Scientist: The target site is a mostly greasy helical surface, with L11, L15, L19, V29, V32 and L40 among its residues, but polar and charged groups such as Q16, E18, R28, D36 and E46 interrupt it. A binder has to cover the grease without stranding the charges. The protein is importin 13, or a part of it.

Target sequence: MSPLTPPLGVLACSLQTELLPHCGDIPRVGQVVQEDGKLLLQAVLEAIGGQSSRSLMDQFADVLFSLNKHCFALLTVWLKEVLQPPGFPSSRVSAEQKETFSQQILRERVNKRRVKEIVKEFTLLCRGLHGTEYAAEY

The starting binder is an 82-residue helical minibinder, and its helix 1 supplies much of the contact.

Starting binder: SSLNKFLVKYIIAFIEDYDGIEELIKKHKEEVKSGKPSKSDSEKKFQVEFLDYAEKMIEAKKNGDKKAYEKLKKEFLKKFEN

Colleague: Every structure and every binding effect discussed here comes from computation, not from an experiment. Each round changes the best design so far, the parent.

Scientist: Binder S2 is near the start of helix 1, against target L39. What does S2K do?

Colleague: It is predicted to be neutral, so the parent stays. S2 packs against L39, while K2 only grazes it. That small contact probably contributes little.

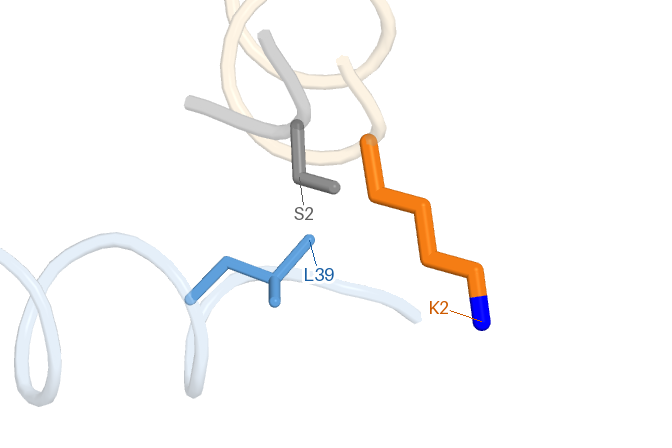
Close-up of S2K, with the old side chain in gray, the new one in orange and target residue L39 in blue. Here and below, any dashes link polar atoms that lie close in one sampled model; the discussion ignores those that don't recur across predictions.

Scientist: The next round is F6R/F14L/E16S, all on helix 1.

Colleague: Predicted binding is reduced, and the parent stays. F6 sits on target V32, D36 and G37, but R6 moves to L39. L14 keeps L19 and gains V32 but loses H22, I26 and V29, and S16 drops the salt bridge that E16 makes with R28. The whole pose shifts too. Losing aromatic bulk and a charge pair plausibly hurts, though the three swaps can't be separated.

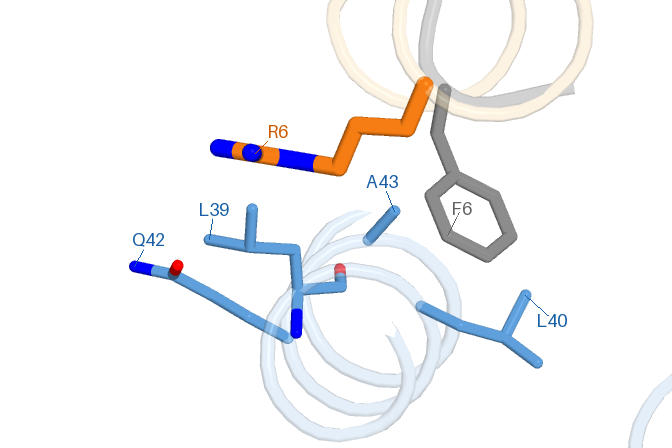
Close-up of F6R, with the old binder laid onto the new pose and target residues L39, L40, Q42 and A43 drawn.

Scientist: What about Y10K/F50Q? Y10 is mid-helix 1 and F50 is on helix 3.

Colleague: The modelled interface deteriorates badly, so the parent stays. Y10 packs on target Q16, L19, V29 and V33, and hydrogen-bonds to Q16 and to the backbone of L20. F50 covers L8 and L11. With both swapped, the prediction no longer places the binder reliably, so there are no new contacts to read. Putting a charge and a polar amide on greasy ground is a likely cause, but the blame can't be divided.

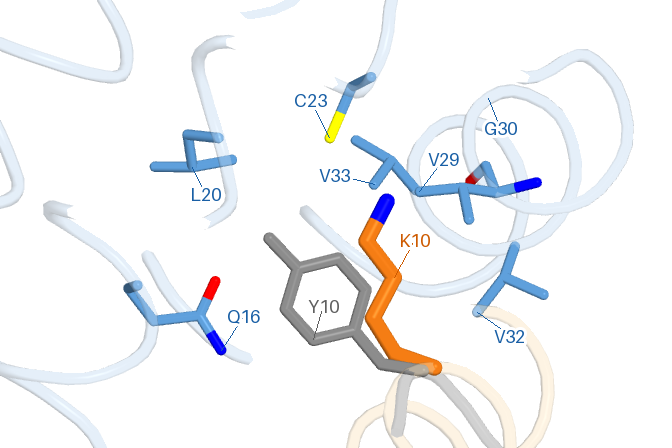
Close-up of Y10K, with the variant laid onto the earlier design's pose and target residues including Q16, L20, V29 and V33 drawn.

Scientist: And Y10L/L77E, where L77 is on helix 4?

Colleague: Predicted binding is essentially unchanged; the parent stays. L10 gives up both hydrogen bonds but still packs on target L19 and V32. Position 77 has no steady target contact before or after. Leucine is greasy, which may be why it is tolerated here.

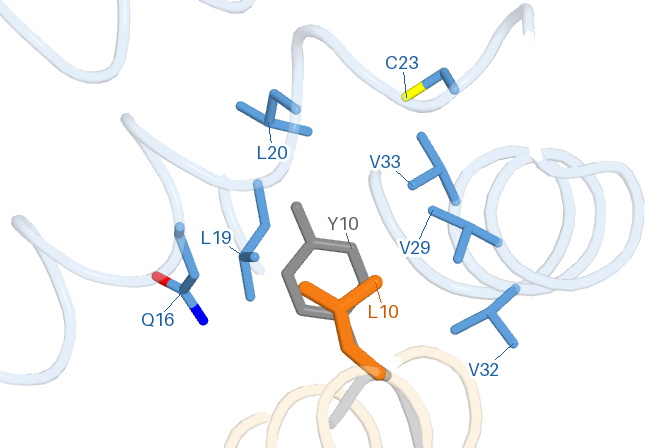
Close-up of Y10L, with target residues including Q16, L19, L20, V29 and V32 drawn.

Scientist: Now N4M/Y18H/K27R, spread over helix 1, the loop after it and helix 2.

Colleague: By the score it is inferior, and the parent stays. M4 packs on target L8 as N4 does, and R27 keeps K27's salt bridge with E18. The visible loss is at position 18: Y18 packs on H22 and I26 and hydrogen-bonds to H22, whereas H18 holds neither. That may be the main cost, but no round tests it alone.

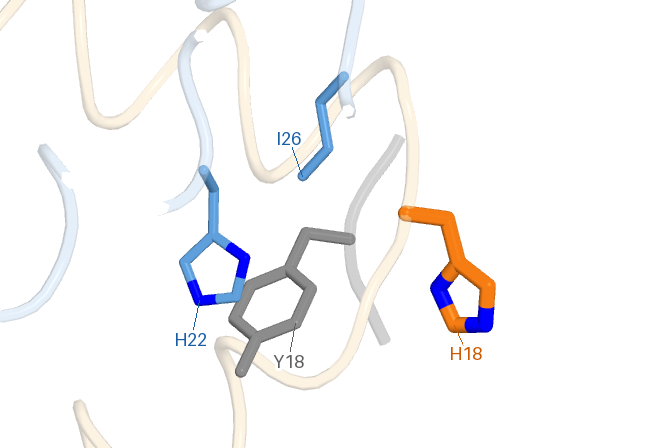
Close-up of Y18H, with target residues H22 and I26 drawn.

Scientist: N4L/L7F/E16R puts all three swaps on helix 1.

Colleague: This is computed to be unfavorable, so the parent stays. L4 touches target L4 and L8, and F7 trades L8 for C13, Q16 and L40 while keeping A12. E16 pairs with R28, but R16 pairs with E35 instead, and the pose shifts. Arginine facing arginine would repel, a plausible part of the problem, though the swaps come as a set.

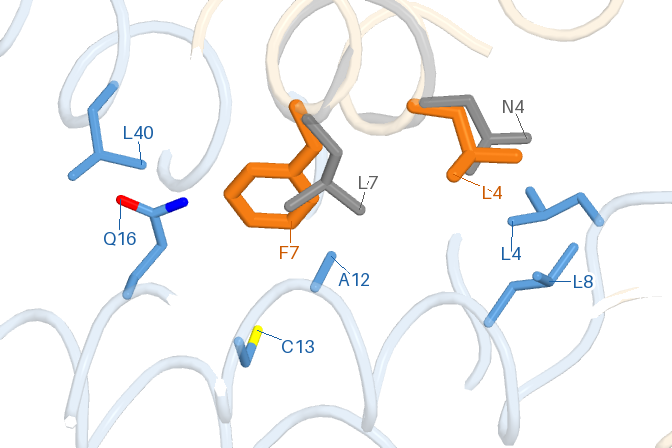
Close-up of L7F and N4L, with the old binder laid onto the new pose and target residues including L8, A12, Q16 and L40 drawn.

Scientist: S2K comes back, this time with L7I.

Colleague: The pair is predicted to be beneficial and becomes the new parent. K2 packs on target L39 as S2 does, and I7 keeps L7's contacts with L8 and A12. Elsewhere, K9 gains V32, while Y10 loses its hydrogen bond to the backbone of L20. These contacts don't really explain the gain. Since S2K alone is neutral, L7I or the combination probably matters.

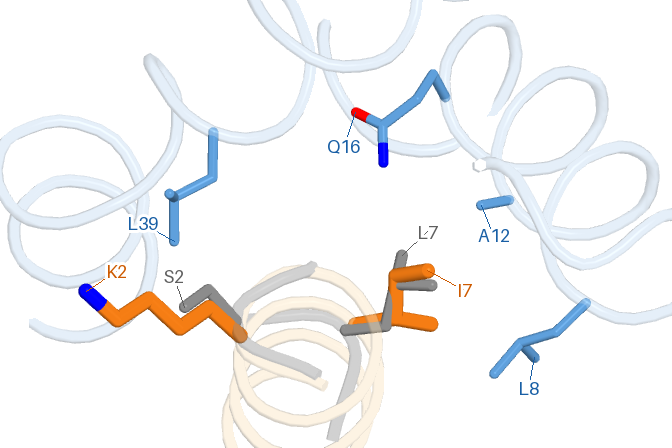
Close-up of L7I and S2K, with target residues L8, A12, Q16 and L39 drawn.

Scientist: On that parent, what about Y10F/L24V/P37F? L24 is on helix 2, and P37 is in a loop.

Colleague: The modelled interface improves, and all three swaps carry forward. F10 loses the hydrogen bond to target Q16 but still packs on Q16, L19, V29 and V33, and adds L20. V24 keeps E18 and adds L19. P37 has no steady contact, while F37 covers V10, L11 and S14. New aromatic cover over greasy residues is a reasonable explanation, but no single swap can claim the gain.

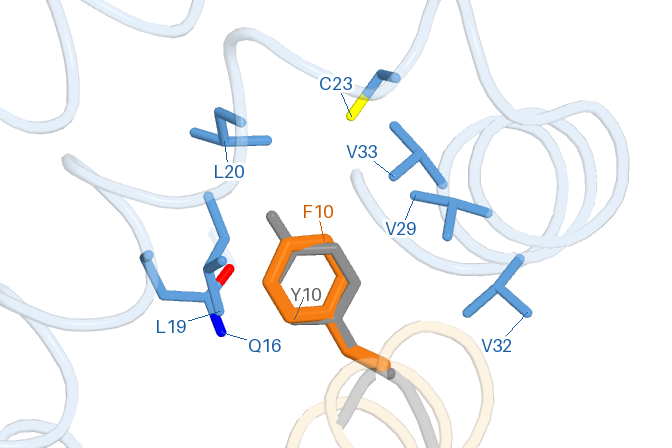
Close-up of Y10F, with target residues including Q16, L19, L20, V29 and V33 drawn.

Scientist: Then I7F/I11L/F14Y, again along helix 1.

Colleague: Strongly deleterious, by prediction; the parent stays. F7 swaps target P3 for L4, A12 and L40 and keeps Q16. L11 grazes L19, much as I11 does. Y14 keeps all of F14's packing and adds hydrogen bonds to the backbones of L19 and C23. Contacts are gained overall, so they don't explain the drop.

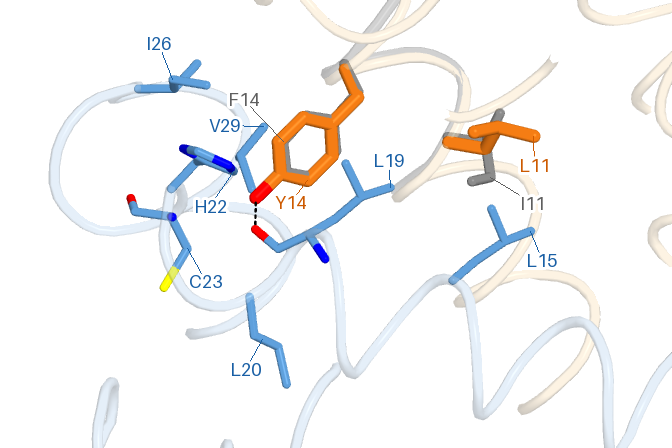
Close-up of F14Y and I11L, with target residues including L19, H22, C23, I26 and V29 drawn.

Scientist: What happens with I7L/I11S?

Colleague: Predicted binding is greatly reduced, and the parent is kept. L7 exchanges target P3 and Q16 for A12, and S11 loses I11's light touch on L15 and L19. Serine is a poor match for that greasy patch, which may contribute, but the two swaps aren't separated.

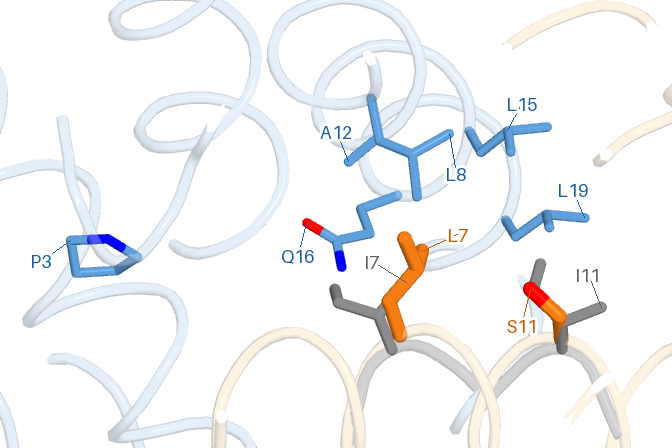
Close-up of I7L and I11S, with target residues including P3, A12, L15, Q16 and L19 drawn.

Scientist: H28A is a single swap on helix 2.

Colleague: It is inferior by the score, so H28 stays in the parent. H28 packs on target L11, L15 and E18 and hydrogen-bonds to S14. A28 only brushes L11 and L15. Alanine is small and its side chain cannot hydrogen-bond, which probably accounts for the loss.

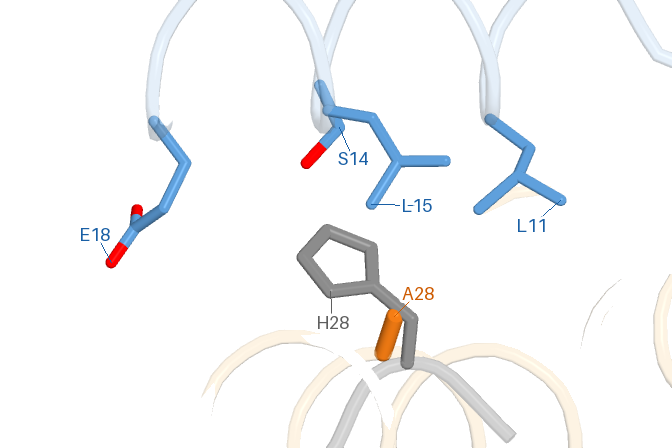
Close-up of H28A, with target residues L11, S14, L15 and E18 drawn.

Scientist: And N4Y, alone near the start of helix 1?

Colleague: Neutral, as predicted, and the parent is unchanged. N4 lightly touches target M1, S2 and P3. Y4 packs on P3 and L8 and hydrogen-bonds to the backbone of P3, but I7 loses P3 and Q16 in the same model. The gain and the loss may cancel.

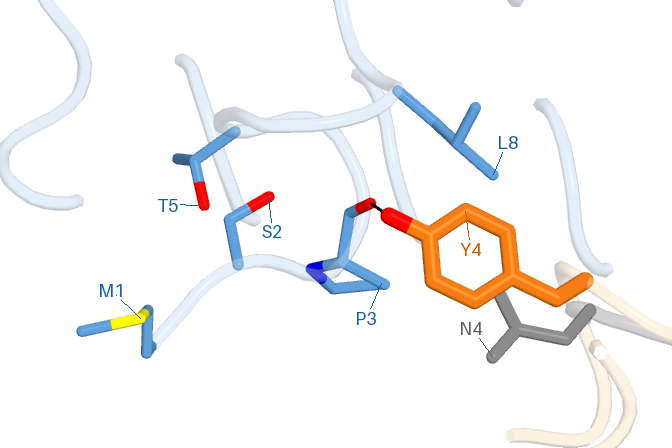
Close-up of N4Y, with target residues M1, S2, P3, T5 and L8 drawn.

Scientist: L3Q puts a polar side chain next door.

Colleague: It is computed to be favorable and gives a new parent. L3 packs on target S2, P3, L39 and A43. Q3 instead packs on A12 and F60 and hydrogen-bonds to Q16. Its neighbor K2 also gains Q42 and a salt bridge with E46. An amide is a natural partner for Q16's amide, so the polar match likely helps.

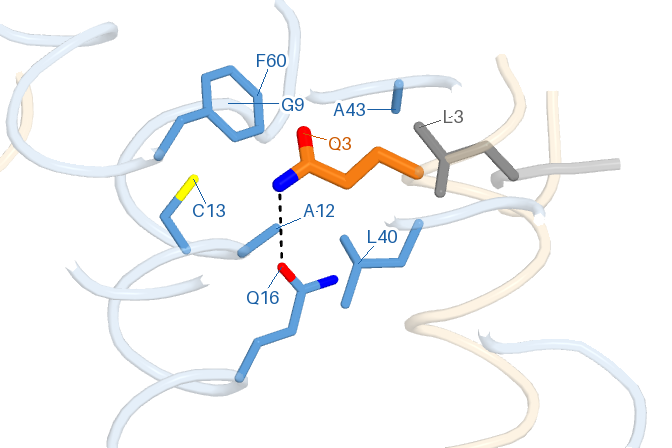
Close-up of L3Q, with the old binder laid onto the new pose and target residues including A12, Q16, L40 and F60 drawn.

Scientist: E16D/H28N/F37W changes helix 1, helix 2 and the loop at once.

Colleague: Predicted binding is reduced; the parent stays. D16 keeps the salt bridge with target R28. N28 keeps L11, L15 and the S14 hydrogen bond, and adds one to E18. W37 keeps V10 and S14 but loses L11. That one lost contact is weak evidence, so the cause remains open.

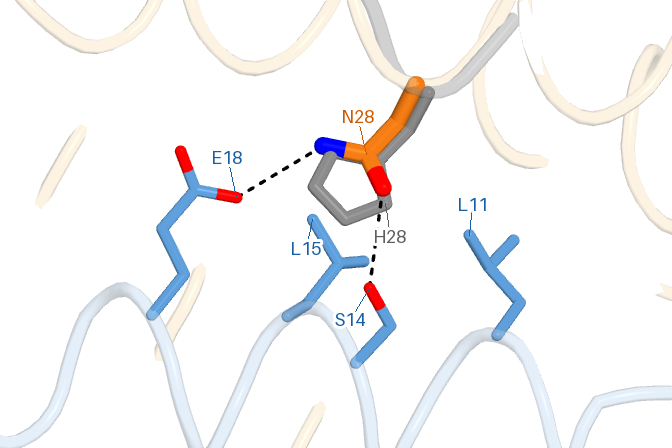
Close-up of H28N, with target residues L11, S14, L15 and E18 drawn.

Scientist: V32I adds one carbon on helix 2.

Colleague: No real change is predicted, and the parent stays. Both V32 and I32 pack on target L11. The two side chains are similarly greasy, which fits the result.

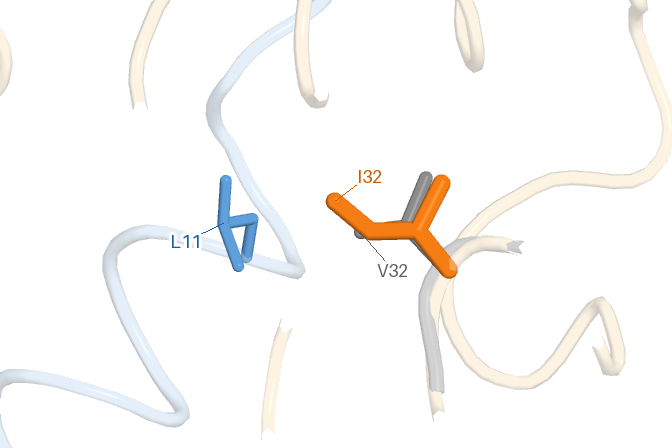
Close-up of V32I, with target residue L11 drawn.

Scientist: Finally F6V, by itself on helix 1.

Colleague: The modelled interface deteriorates sharply, so F6 stays. F6 packs on target Q16, V32, V33, D36, G37 and L40, while V6 reaches only D36 and L40. Valine is probably too small to fill that space. K2 also loses E46, and Q3 loses F60.

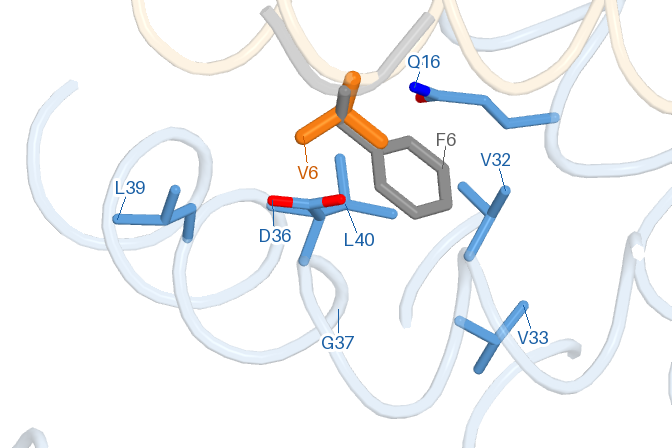
Close-up of F6V, with target residues including Q16, V32, V33, D36 and L40 drawn.

Scientist: So which design is the overall best?

Colleague: The parent from the L3Q round, carrying S2K/L3Q/L7I/Y10F/L24V/P37F. It is predicted to be far superior to the start.

Final binder: SKQNKFIVKFIIAFIEDYDGIEEVIKKHKEEVKSGKFSKSDSEKKFQVEFLDYAEKMIEAKKNGDKKAYEKLKKEFLKKFEN

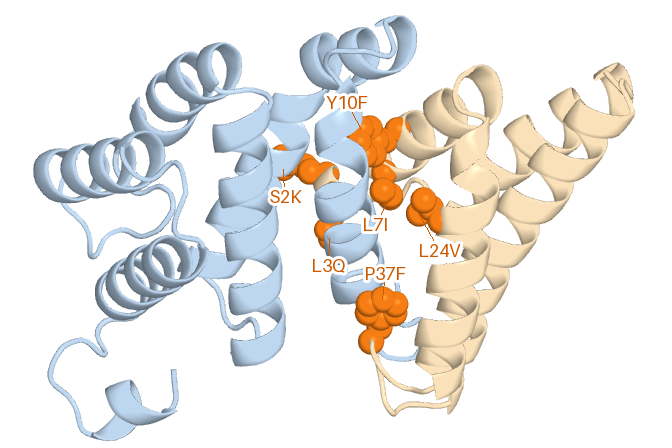
The whole final complex, with the target in pale blue, the binder in pale orange and the side chains that differ from the start as orange spheres.

Scientist: What does this target want from a binder?

Colleague: The predictions favor a greasy face on helix 1, edged with matched polar groups. The clearest lessons come from single swaps. Keep phenylalanine at 6, where valine is too little; glutamine at 3, facing target Q16; and histidine at 28, packed on L11 and L15 and bonded to S14.

Other lessons rest on combined swaps, so hold them loosely. Position 10 seems to want a greasy side chain: phenylalanine is in the best design, leucine is tolerated, and lysine appears in a failed round. Isoleucine at 7, valine at 24 and phenylalanine at 37 all arrive in improving rounds. F14, E16 and Y18 are best left alone, since every round that changes them loses. E16 pairs with target R28, and K27 with E18.

Positions 4 and 32 look more forgiving, as N4Y and V32I are neutral. Avoid shrinking F6 or H28, and be wary of placing charge on the greasy center or arginine opposite R28. Extra contacts alone are no guarantee: I7F/I11L/F14Y gains several and still scores far worse.